Student: What are we starting from, and how does it sit on its target?

Tutor: The target is a thioredoxin domain-containing protein from a plant in the Pentapetalae, possibly just one domain of it.

Target sequence: MLKKDDDEDYEYPLVVLVHNRYRRPKENEKIRDELEKAVHIIWNCRLPSPRCVAIDANTELDLVSALQVSLFPELIFIKAGKIVYREKAIRTADELSKIMAFYYFGAAKPPCLSGVQNLEEVIPTVKSDVKHR

The starting design is a 79-residue minibinder: MSEELKREIIEEAKKKSRELFRIIREKGLSRDETEDFATQLIALMDSAVRKAIKAGSLEEFEENFEKARERFLRRVASR

Folding the sequences together gives this model.
């Protein structure tokens, strides 16, 4: 009947795996497996699972160059049509799920992101809490 | 939904993506602007493909993509 006008498409969490089948293929397989596991962890927590898309640099070279990816594999975390985080390390599923929860659902910043500043939803609650109760 | 139709939708999406990106590249945009448009293009493609696969319809993909393309290029021109 009525169509939702606000872009649920833009609100949908999206993780892009940018890879090159001829570069670090074992790492690509590993991060793909860990990413799938991380999505299952989020689903088991009753949260909206991020969508995952793989882009092969050998077939989409111009697009991959525009995304400024030069080391493979790389994960690009997208929210509302904007890149919010880039991951170059081969993270575990547990780390990835916590990263997803942080950027997409407002969870606490995980230890693997120490030193990372995020301008969006991240509020450094410890720093803003200057008084005792 | 058949695997053949799903593959056809994905291949059409790749074709349209390359065509649109070629147009964007001709605009002479900055590196950061080009990255922003590439990011938005991926999000729009994922959405259009997902909806078309759910509907089982290549025409659904083409309709959704054309609407998104027109809106997207209008934003580029207004910069």
């Amino acid at each position: 009947m009525l169509k939702k006008d606000d872009d649920e498409d833009y609100e949908y969490p999206l993780v892009v795996l940018v890879h090159n089948r001829y570069r670090r293929p074992k790492e690509n397989e590993k991060i793909r497996d860990e990413l799938e596991k991380a999505v299952h962890i989020i689903w088991n927590c009753r949260l909206p699972s991020p969508r995952c898309v793989a882009i092969d640099a050998n077939t989409e070279l111009d697009l991959v160059s525009a995304l400024q990816v030069s080391l493979f594999p790389e994960l690009i975390f997208i929210k509302a049509g904007k890149i919010v985080y880039r991951e170059k390390a081969i993270r575990t599923a547990d780390e990835l799920s916590k990263i997803m929860a942080f950027y997409y659902f407002g969870a606490a910043k995980p230890p693997c992101l120490s030193g990372v500043q995020n301008l969006e939803e991240v509020i450094p609650t410890v720093k803003s809490d200057v008084k005792h109760r | 939904m058949s695997e053949e139709l799903k593959r056809e939708i994905i291949e059409e999406a790749k074709k349209k993506s390359r065509e649109l990106f070629r147009i964007i590249r001709e605009k002479g945009l900055s590196r950061d602007e080009t990255e922003d448009f590439a990011t938005q293009l991926i999000a729009l493609m994922d959405s259009a493909v997902r909806k078309a696969i759910k509907a089982g319809s290549l025409e659904e993909f083409e309709e959704n993509f054309e609407k998104a393309r027109e809106r997207f290029l209008r934003r580029v021109a207004s910069r």

The structures and binding effects here are all computed, and would need experiments to confirm them.

The binder's second helix makes most of the contacts. Its Ala38, Thr39 and Ile42 lie against a hydrophobic patch that includes the target's Ile55, Leu63, Leu67, Ile78 and Ile83. At one end, binder Glu35 pairs with target Arg86; toward the other, Ala43 and Leu44 meet target Tyr10. From the first helix, Arg18 and Arg25 form salt bridges with the target's Glu60 and Asp62, and Phe21 rests on its Asp62 and Ala66.

Student: Does changing the binder's alanine 38 to valine give tighter predicted binding than the starting design?

Tutor: No, about as tight. Ala38, in the second helix, touches target Leu67, and valine also reaches Leu63 and Ala66. But binder Thr34 and Ile42 lose their contacts with those same residues, so the packing may simply be redistributed. The start remains the running best.

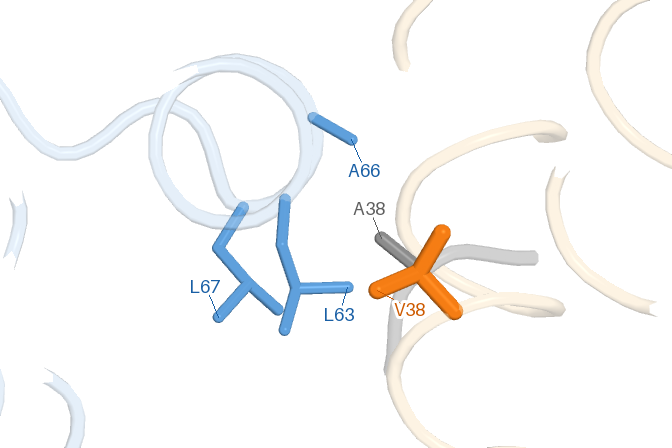
Alanine 38 to valine beside target Leu63, Ala66 and Leu67, with the old side chain gray, the new one orange and target residues blue. Each close-up shows one of several predicted models, with close polar atoms joined by dashes; the text goes by what most predictions agree on, which may be fewer bonds.

Student: How would you describe the impact of lysine 67 to tyrosine?

Tutor: Negligible, the predictions suggest. Neither side chain at this third-helix position makes steady contact with the target, so the ring has little to offer. Lysine stays.

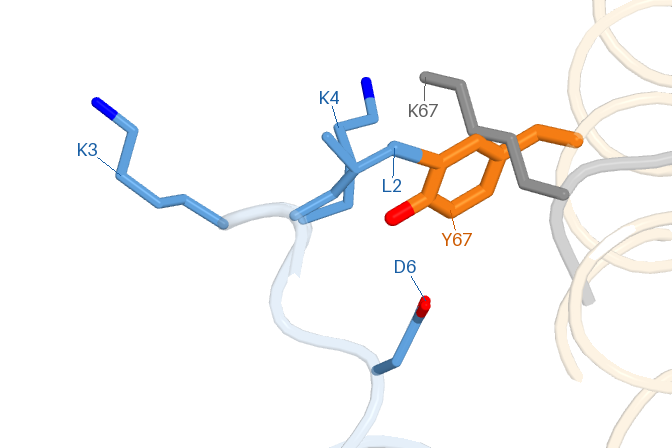
Lysine 67 to tyrosine, with target Leu2, Lys3, Lys4 and Asp6.

Student: Tell me whether threonine 39 to tyrosine leaves binding better or worse.

Tutor: Worse, as modelled, so it is dropped. Thr39 sits against the target's Ile78, Lys82 and Ile83. Tyrosine keeps all three and adds a hydrogen bond to the backbone of target Gly81, while binder Thr34 loses target Ala66. The contacts don't readily explain the decline, though a large ring may disturb how the helix sits.

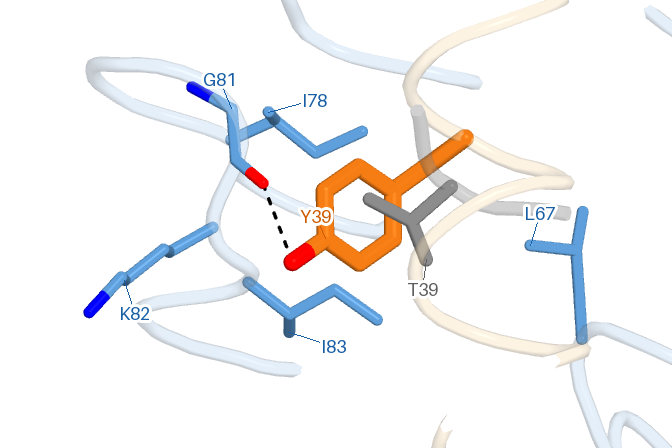
Threonine 39 to tyrosine, with target Leu67, Ile78, Gly81, Lys82 and Ile83.

Student: Does the isoleucine 42 to proline mutant bind more tightly than the running best?

Tutor: No, it is predicted to bind less tightly. Ile42 nestles among the target's Ile55, Leu63 and Leu67. Proline keeps Ile55 and finds Val16, but loses both leucines. It also lacks the backbone hydrogen that a helix uses for bonding, so packing and helix probably both suffer. Isoleucine stays.

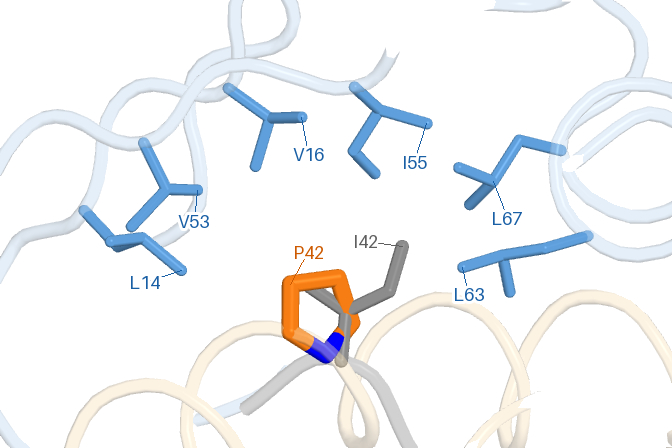
Isoleucine 42 to proline, with target Val16, Ile55, Leu63 and Leu67.

Student: What impact would arginine 18 to phenylalanine have on binding?

Tutor: Most likely negative, by the predictions. Arg18 reaches from the first helix to form a salt bridge with target Glu60. An uncharged ring cannot replace that pairing and finds no lasting contact of its own, which plausibly explains the loss. Arginine is retained.

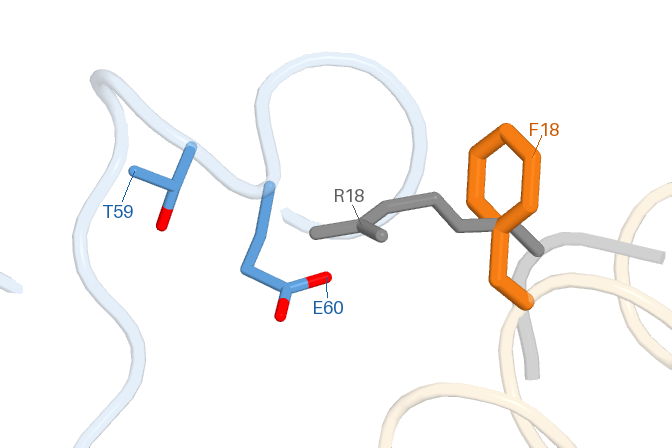
Arginine 18 to phenylalanine, with target Thr59 and Glu60.

Student: Is binding better or worse with glutamate 35 to aspartate?

Tutor: Far worse, according to the predictions. Glu35 hydrogen-bonds to target Gln68, pairs with Arg86 and leans on Ile83. Aspartate keeps both polar links, but it is one carbon shorter and touches Leu67 instead of Ile83. Binder Thr34 also loses target Ala66. My inference is that the shorter arm holds its partners at the cost of a poorer fit, with its charge nearer the hydrophobic patch. Glutamate stays.

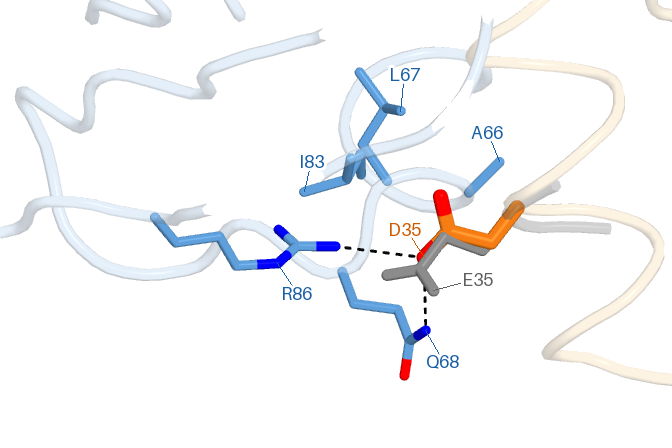
Glutamate 35 to aspartate, with target Leu67, Gln68, Ile83 and Arg86.

Student: Does aspartate 46 to tyrosine tighten binding?

Tutor: No, computed binding is about level. Asp46, further along the second helix, touches target Val53. The ring extends to the target's Leu14 and Arg51 too, but binder Arg50 loses its own contact with Arg51. The exchange may balance out, and it is not adopted.

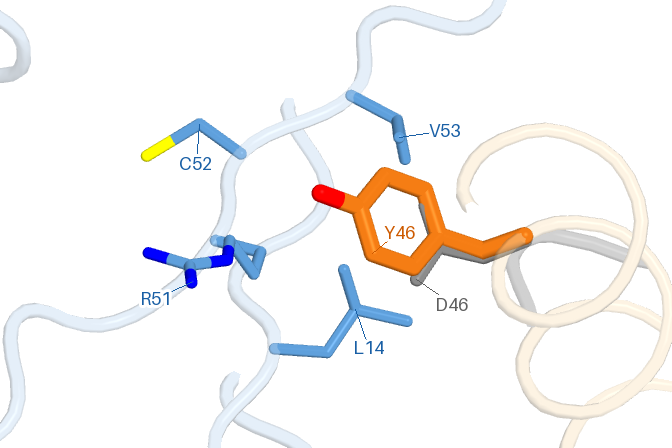
Aspartate 46 to tyrosine, with target Leu14, Arg51 and Val53.

Student: How would you rate the effect of aspartate 32 to threonine?

Tutor: Predicted to be negligible. Asp32, near the start of the second helix, only grazes target Gln68, and threonine has no steady partner. There seems little to lose here, and the starting design is still the running best.

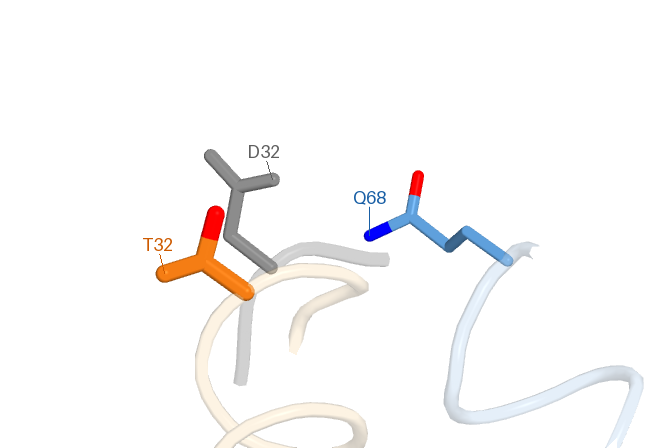
Aspartate 32 to threonine, with target Gln68.

Student: Tell me whether alanine 43 to leucine leaves binding better or worse.

Tutor: Better, as modelled, and this mutant becomes the running best. Ala43 reaches only target Tyr10. Leucine keeps that and extends to the target's Tyr12, Leu14, Ile78 and Gly81, apparently filling a largely hydrophobic hollow that alanine leaves open. Nearby, binder Asp46 gains a hydrogen bond to target Tyr12, although Thr39 gives up target Lys82 and Ile83.

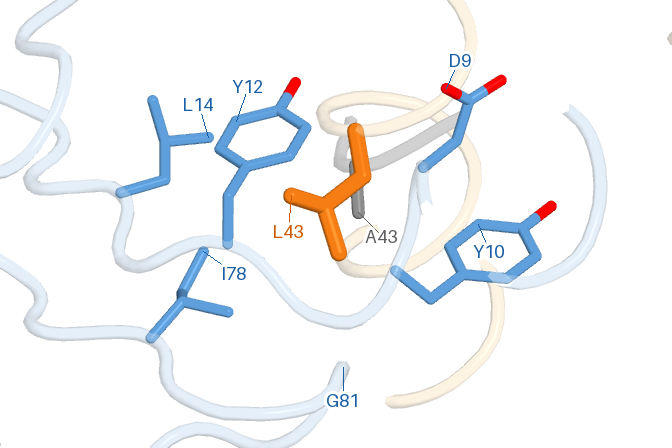
Alanine 43 to leucine, with target Tyr10, Tyr12, Leu14, Ile78 and Gly81.

Student: With Leu43 in place, does lysine 14 to glutamine bind more tightly?

Tutor: No, the prediction is much the same. Both side chains merely brush target Glu60 from the first helix, so the charge seems to matter little at this position. Lysine stays.

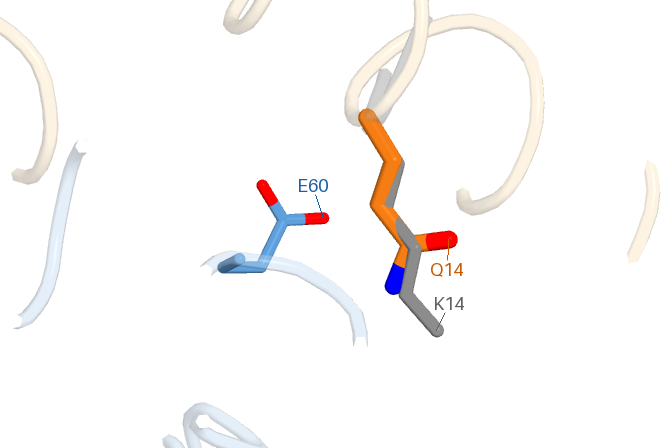
Lysine 14 to glutamine, with target Glu60.

Student: What is the impact of arginine 75 to lysine?

Tutor: Probably negligible, going by the predictions. Arg75, in the third helix, has only a glancing contact with target Tyr10. Lysine keeps the charge and loses that touch, which evidently contributes little. The running best is unchanged.

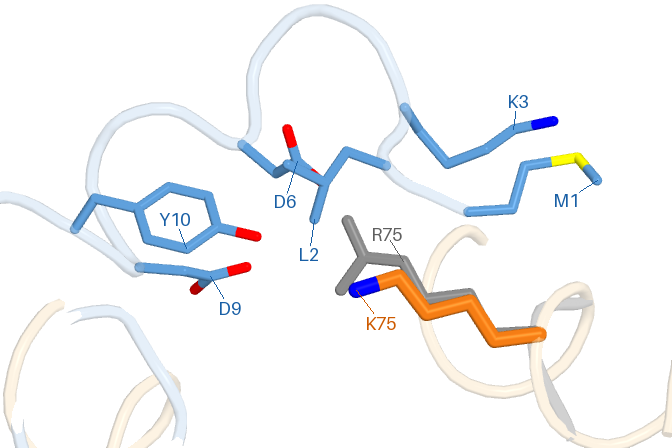
Arginine 75 to lysine, with target Asp6, Asp9 and Tyr10.

Student: Tell me whether phenylalanine 21 to methionine leaves the binder holding the target better or worse than the running best.

Tutor: Better in the predictions, so Met21 joins Leu43 in the running best. Phe21 lies on the target's Asp62 and Ala66. Methionine keeps Asp62 and trades Ala66 for Leu63, while a distant salt bridge from binder Lys51 to target Asp9 drops out. The flexible chain may fit this helix surface better than a rigid ring. Touching Leu63 is unlikely to be the whole reason, since Phe21 also does so in several mutants that show no gain.

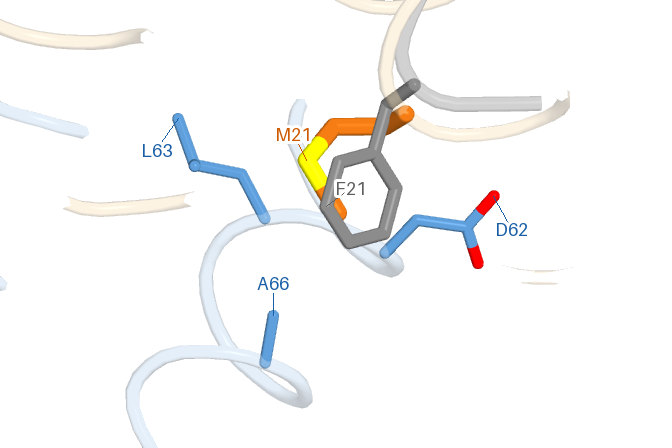
Phenylalanine 21 to methionine, with target Asp62, Leu63 and Ala66.

Student: Does the serine 47 to histidine mutant hold the target more tightly?

Tutor: No, about equally in the model. Ser47, in the second helix, has a backbone hydrogen bond with target Tyr12. Histidine loses it and rests against the target's Asp9 and Tyr10, perhaps an even trade. Serine stays.

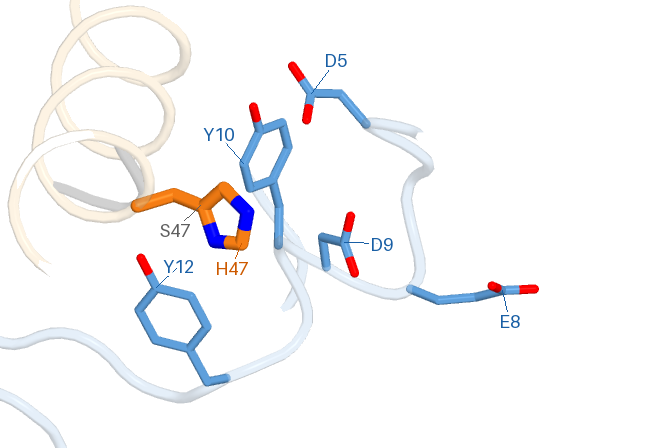
Serine 47 to histidine, with target Asp9, Tyr10 and Tyr12.

Student: How would you describe the effect of threonine 39 to valine?

Tutor: Negligible, as computed, and it is not carried forward. Thr39 now touches just target Ile78, and valine adds Gly81 and Ile83. The two side chains have nearly the same shape, so the hydroxyl appears dispensable. Set beside the tyrosine result, this suggests that compact size matters more than polarity here.

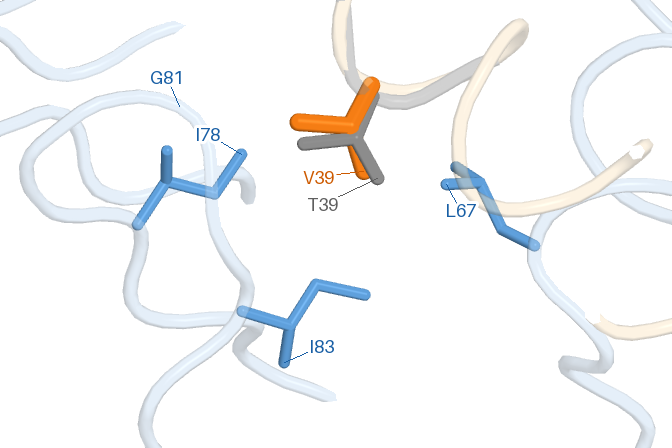
Threonine 39 to valine, with target Ile78, Gly81 and Ile83.

Student: Is the binder better or worse off with serine 47 to tryptophan?

Tutor: Neither; predicted binding looks about equal. Tryptophan preserves the backbone hydrogen bond with target Tyr12 and adds contact with Tyr10. With histidine also tolerated, this position seems to have room for bulk without rewarding it. Serine remains.

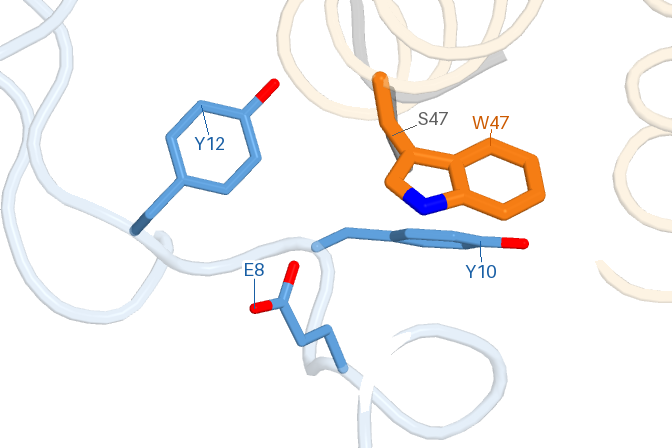
Serine 47 to tryptophan, with target Glu8, Tyr10 and Tyr12.

Student: Does isoleucine 42 to leucine bind more tightly than the running best?

Tutor: No, it is expected to bind just as tightly. Leucine keeps the target's Ile55, Leu63 and Leu67 and adds Val16. Unlike proline, it preserves the hydrophobic packing and suits a helix, which is probably what this site needs. Isoleucine is kept.

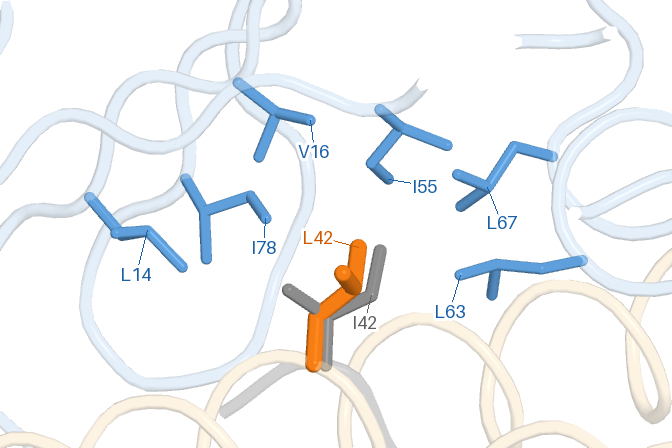
Isoleucine 42 to leucine, with target Val16, Ile55, Leu63 and Leu67.

Student: What impact does glutamate 35 to glutamine have?

Tutor: Most likely negligible, the model says, so glutamate stays. Glutamine still hydrogen-bonds to target Gln68 and lies on Ile83, and the salt bridge with Arg86 becomes a hydrogen bond. Aspartate keeps the charge and fares far worse, whereas glutamine keeps the length and holds level. Reach therefore seems more important than charge.

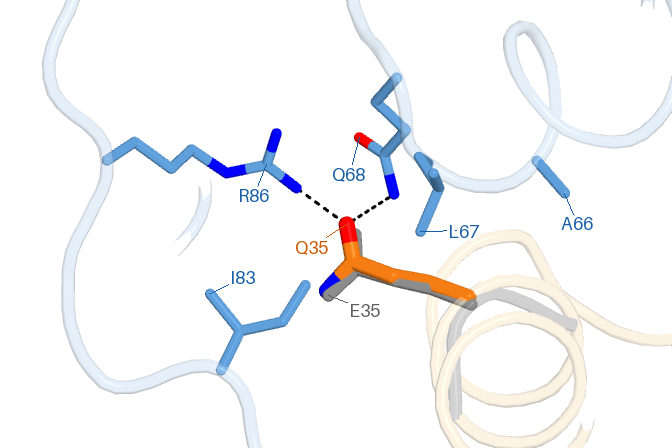
Glutamate 35 to glutamine, with target Gln68, Ile83 and Arg86.

Student: Tell me whether leucine 43 to arginine leaves binding better or worse.

Tutor: Neither; the two are predicted to be about equal, and leucine stays. Arginine gives up the target's Leu14, Ile78 and Gly81, but still lies against Tyr10 and Tyr12 and hydrogen-bonds to the backbone of target Asp9, Tyr10 and Tyr12. Polar bonds to this loop may make up for the lost packing, so the site need not be filled hydrophobically.

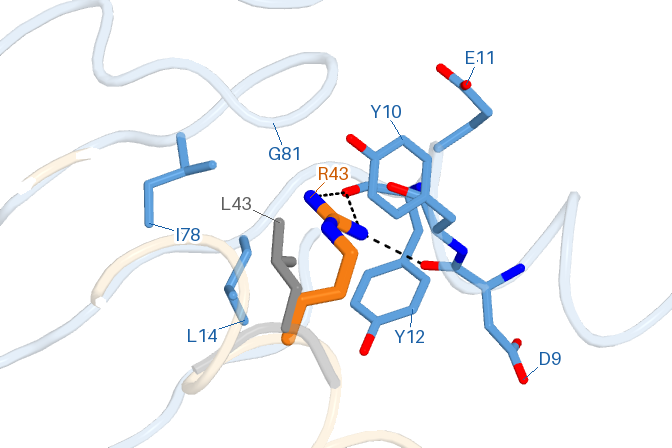
Leucine 43 to arginine, with target Asp9, Tyr10, Tyr12, Leu14, Ile78 and Gly81.

Student: Which design is best overall?

Tutor: The one carrying alanine 43 to leucine and phenylalanine 21 to methionine. It is predicted to bind far better than the start, with a confidently modelled interface.

Final sequence: MSEELKREIIEEAKKKSRELMRIIREKGLSRDETEDFATQLILLMDSAVRKAIKAGSLEEFEENFEKARERFLRRVASR

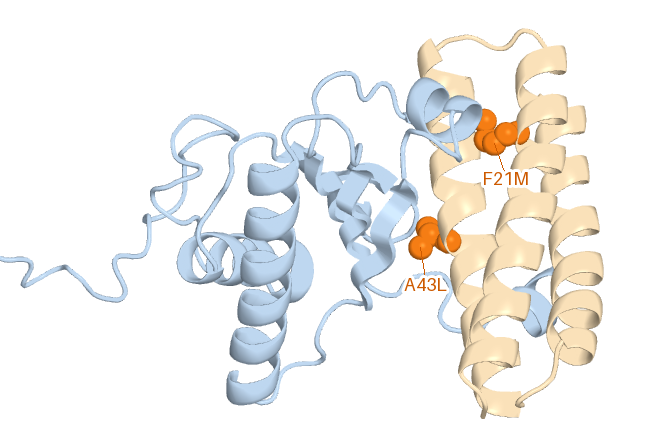
The whole final complex, with the target pale blue, the binder pale orange and the side chains that differ from the start as orange spheres.

Student: So what does this target want from a binder?

Tutor: The predictions favor a helix laid across its hydrophobic patch, with isoleucine or leucine at binder position 42 and a compact threonine or valine at 39. Position 43 does best with a side chain long enough to engage the target's loop around Tyr10 and Tyr12, either leucine through packing or arginine with added hydrogen bonds. Position 35 calls for the reach of glutamate or glutamine toward target Gln68 and Arg86. On the first helix, the predictions favor methionine over phenylalanine at 21, and arginine at 18 to pair with target Glu60.

They argue against shortening 35 to aspartate, putting proline at 42, placing tyrosine at 39 or trading the charge at 18 for a ring. The changes tried at peripheral positions 14, 32, 67 and 75 make little predicted difference, as does extra bulk at 38, 46 and 47, so added contacts alone are no sign of a better design.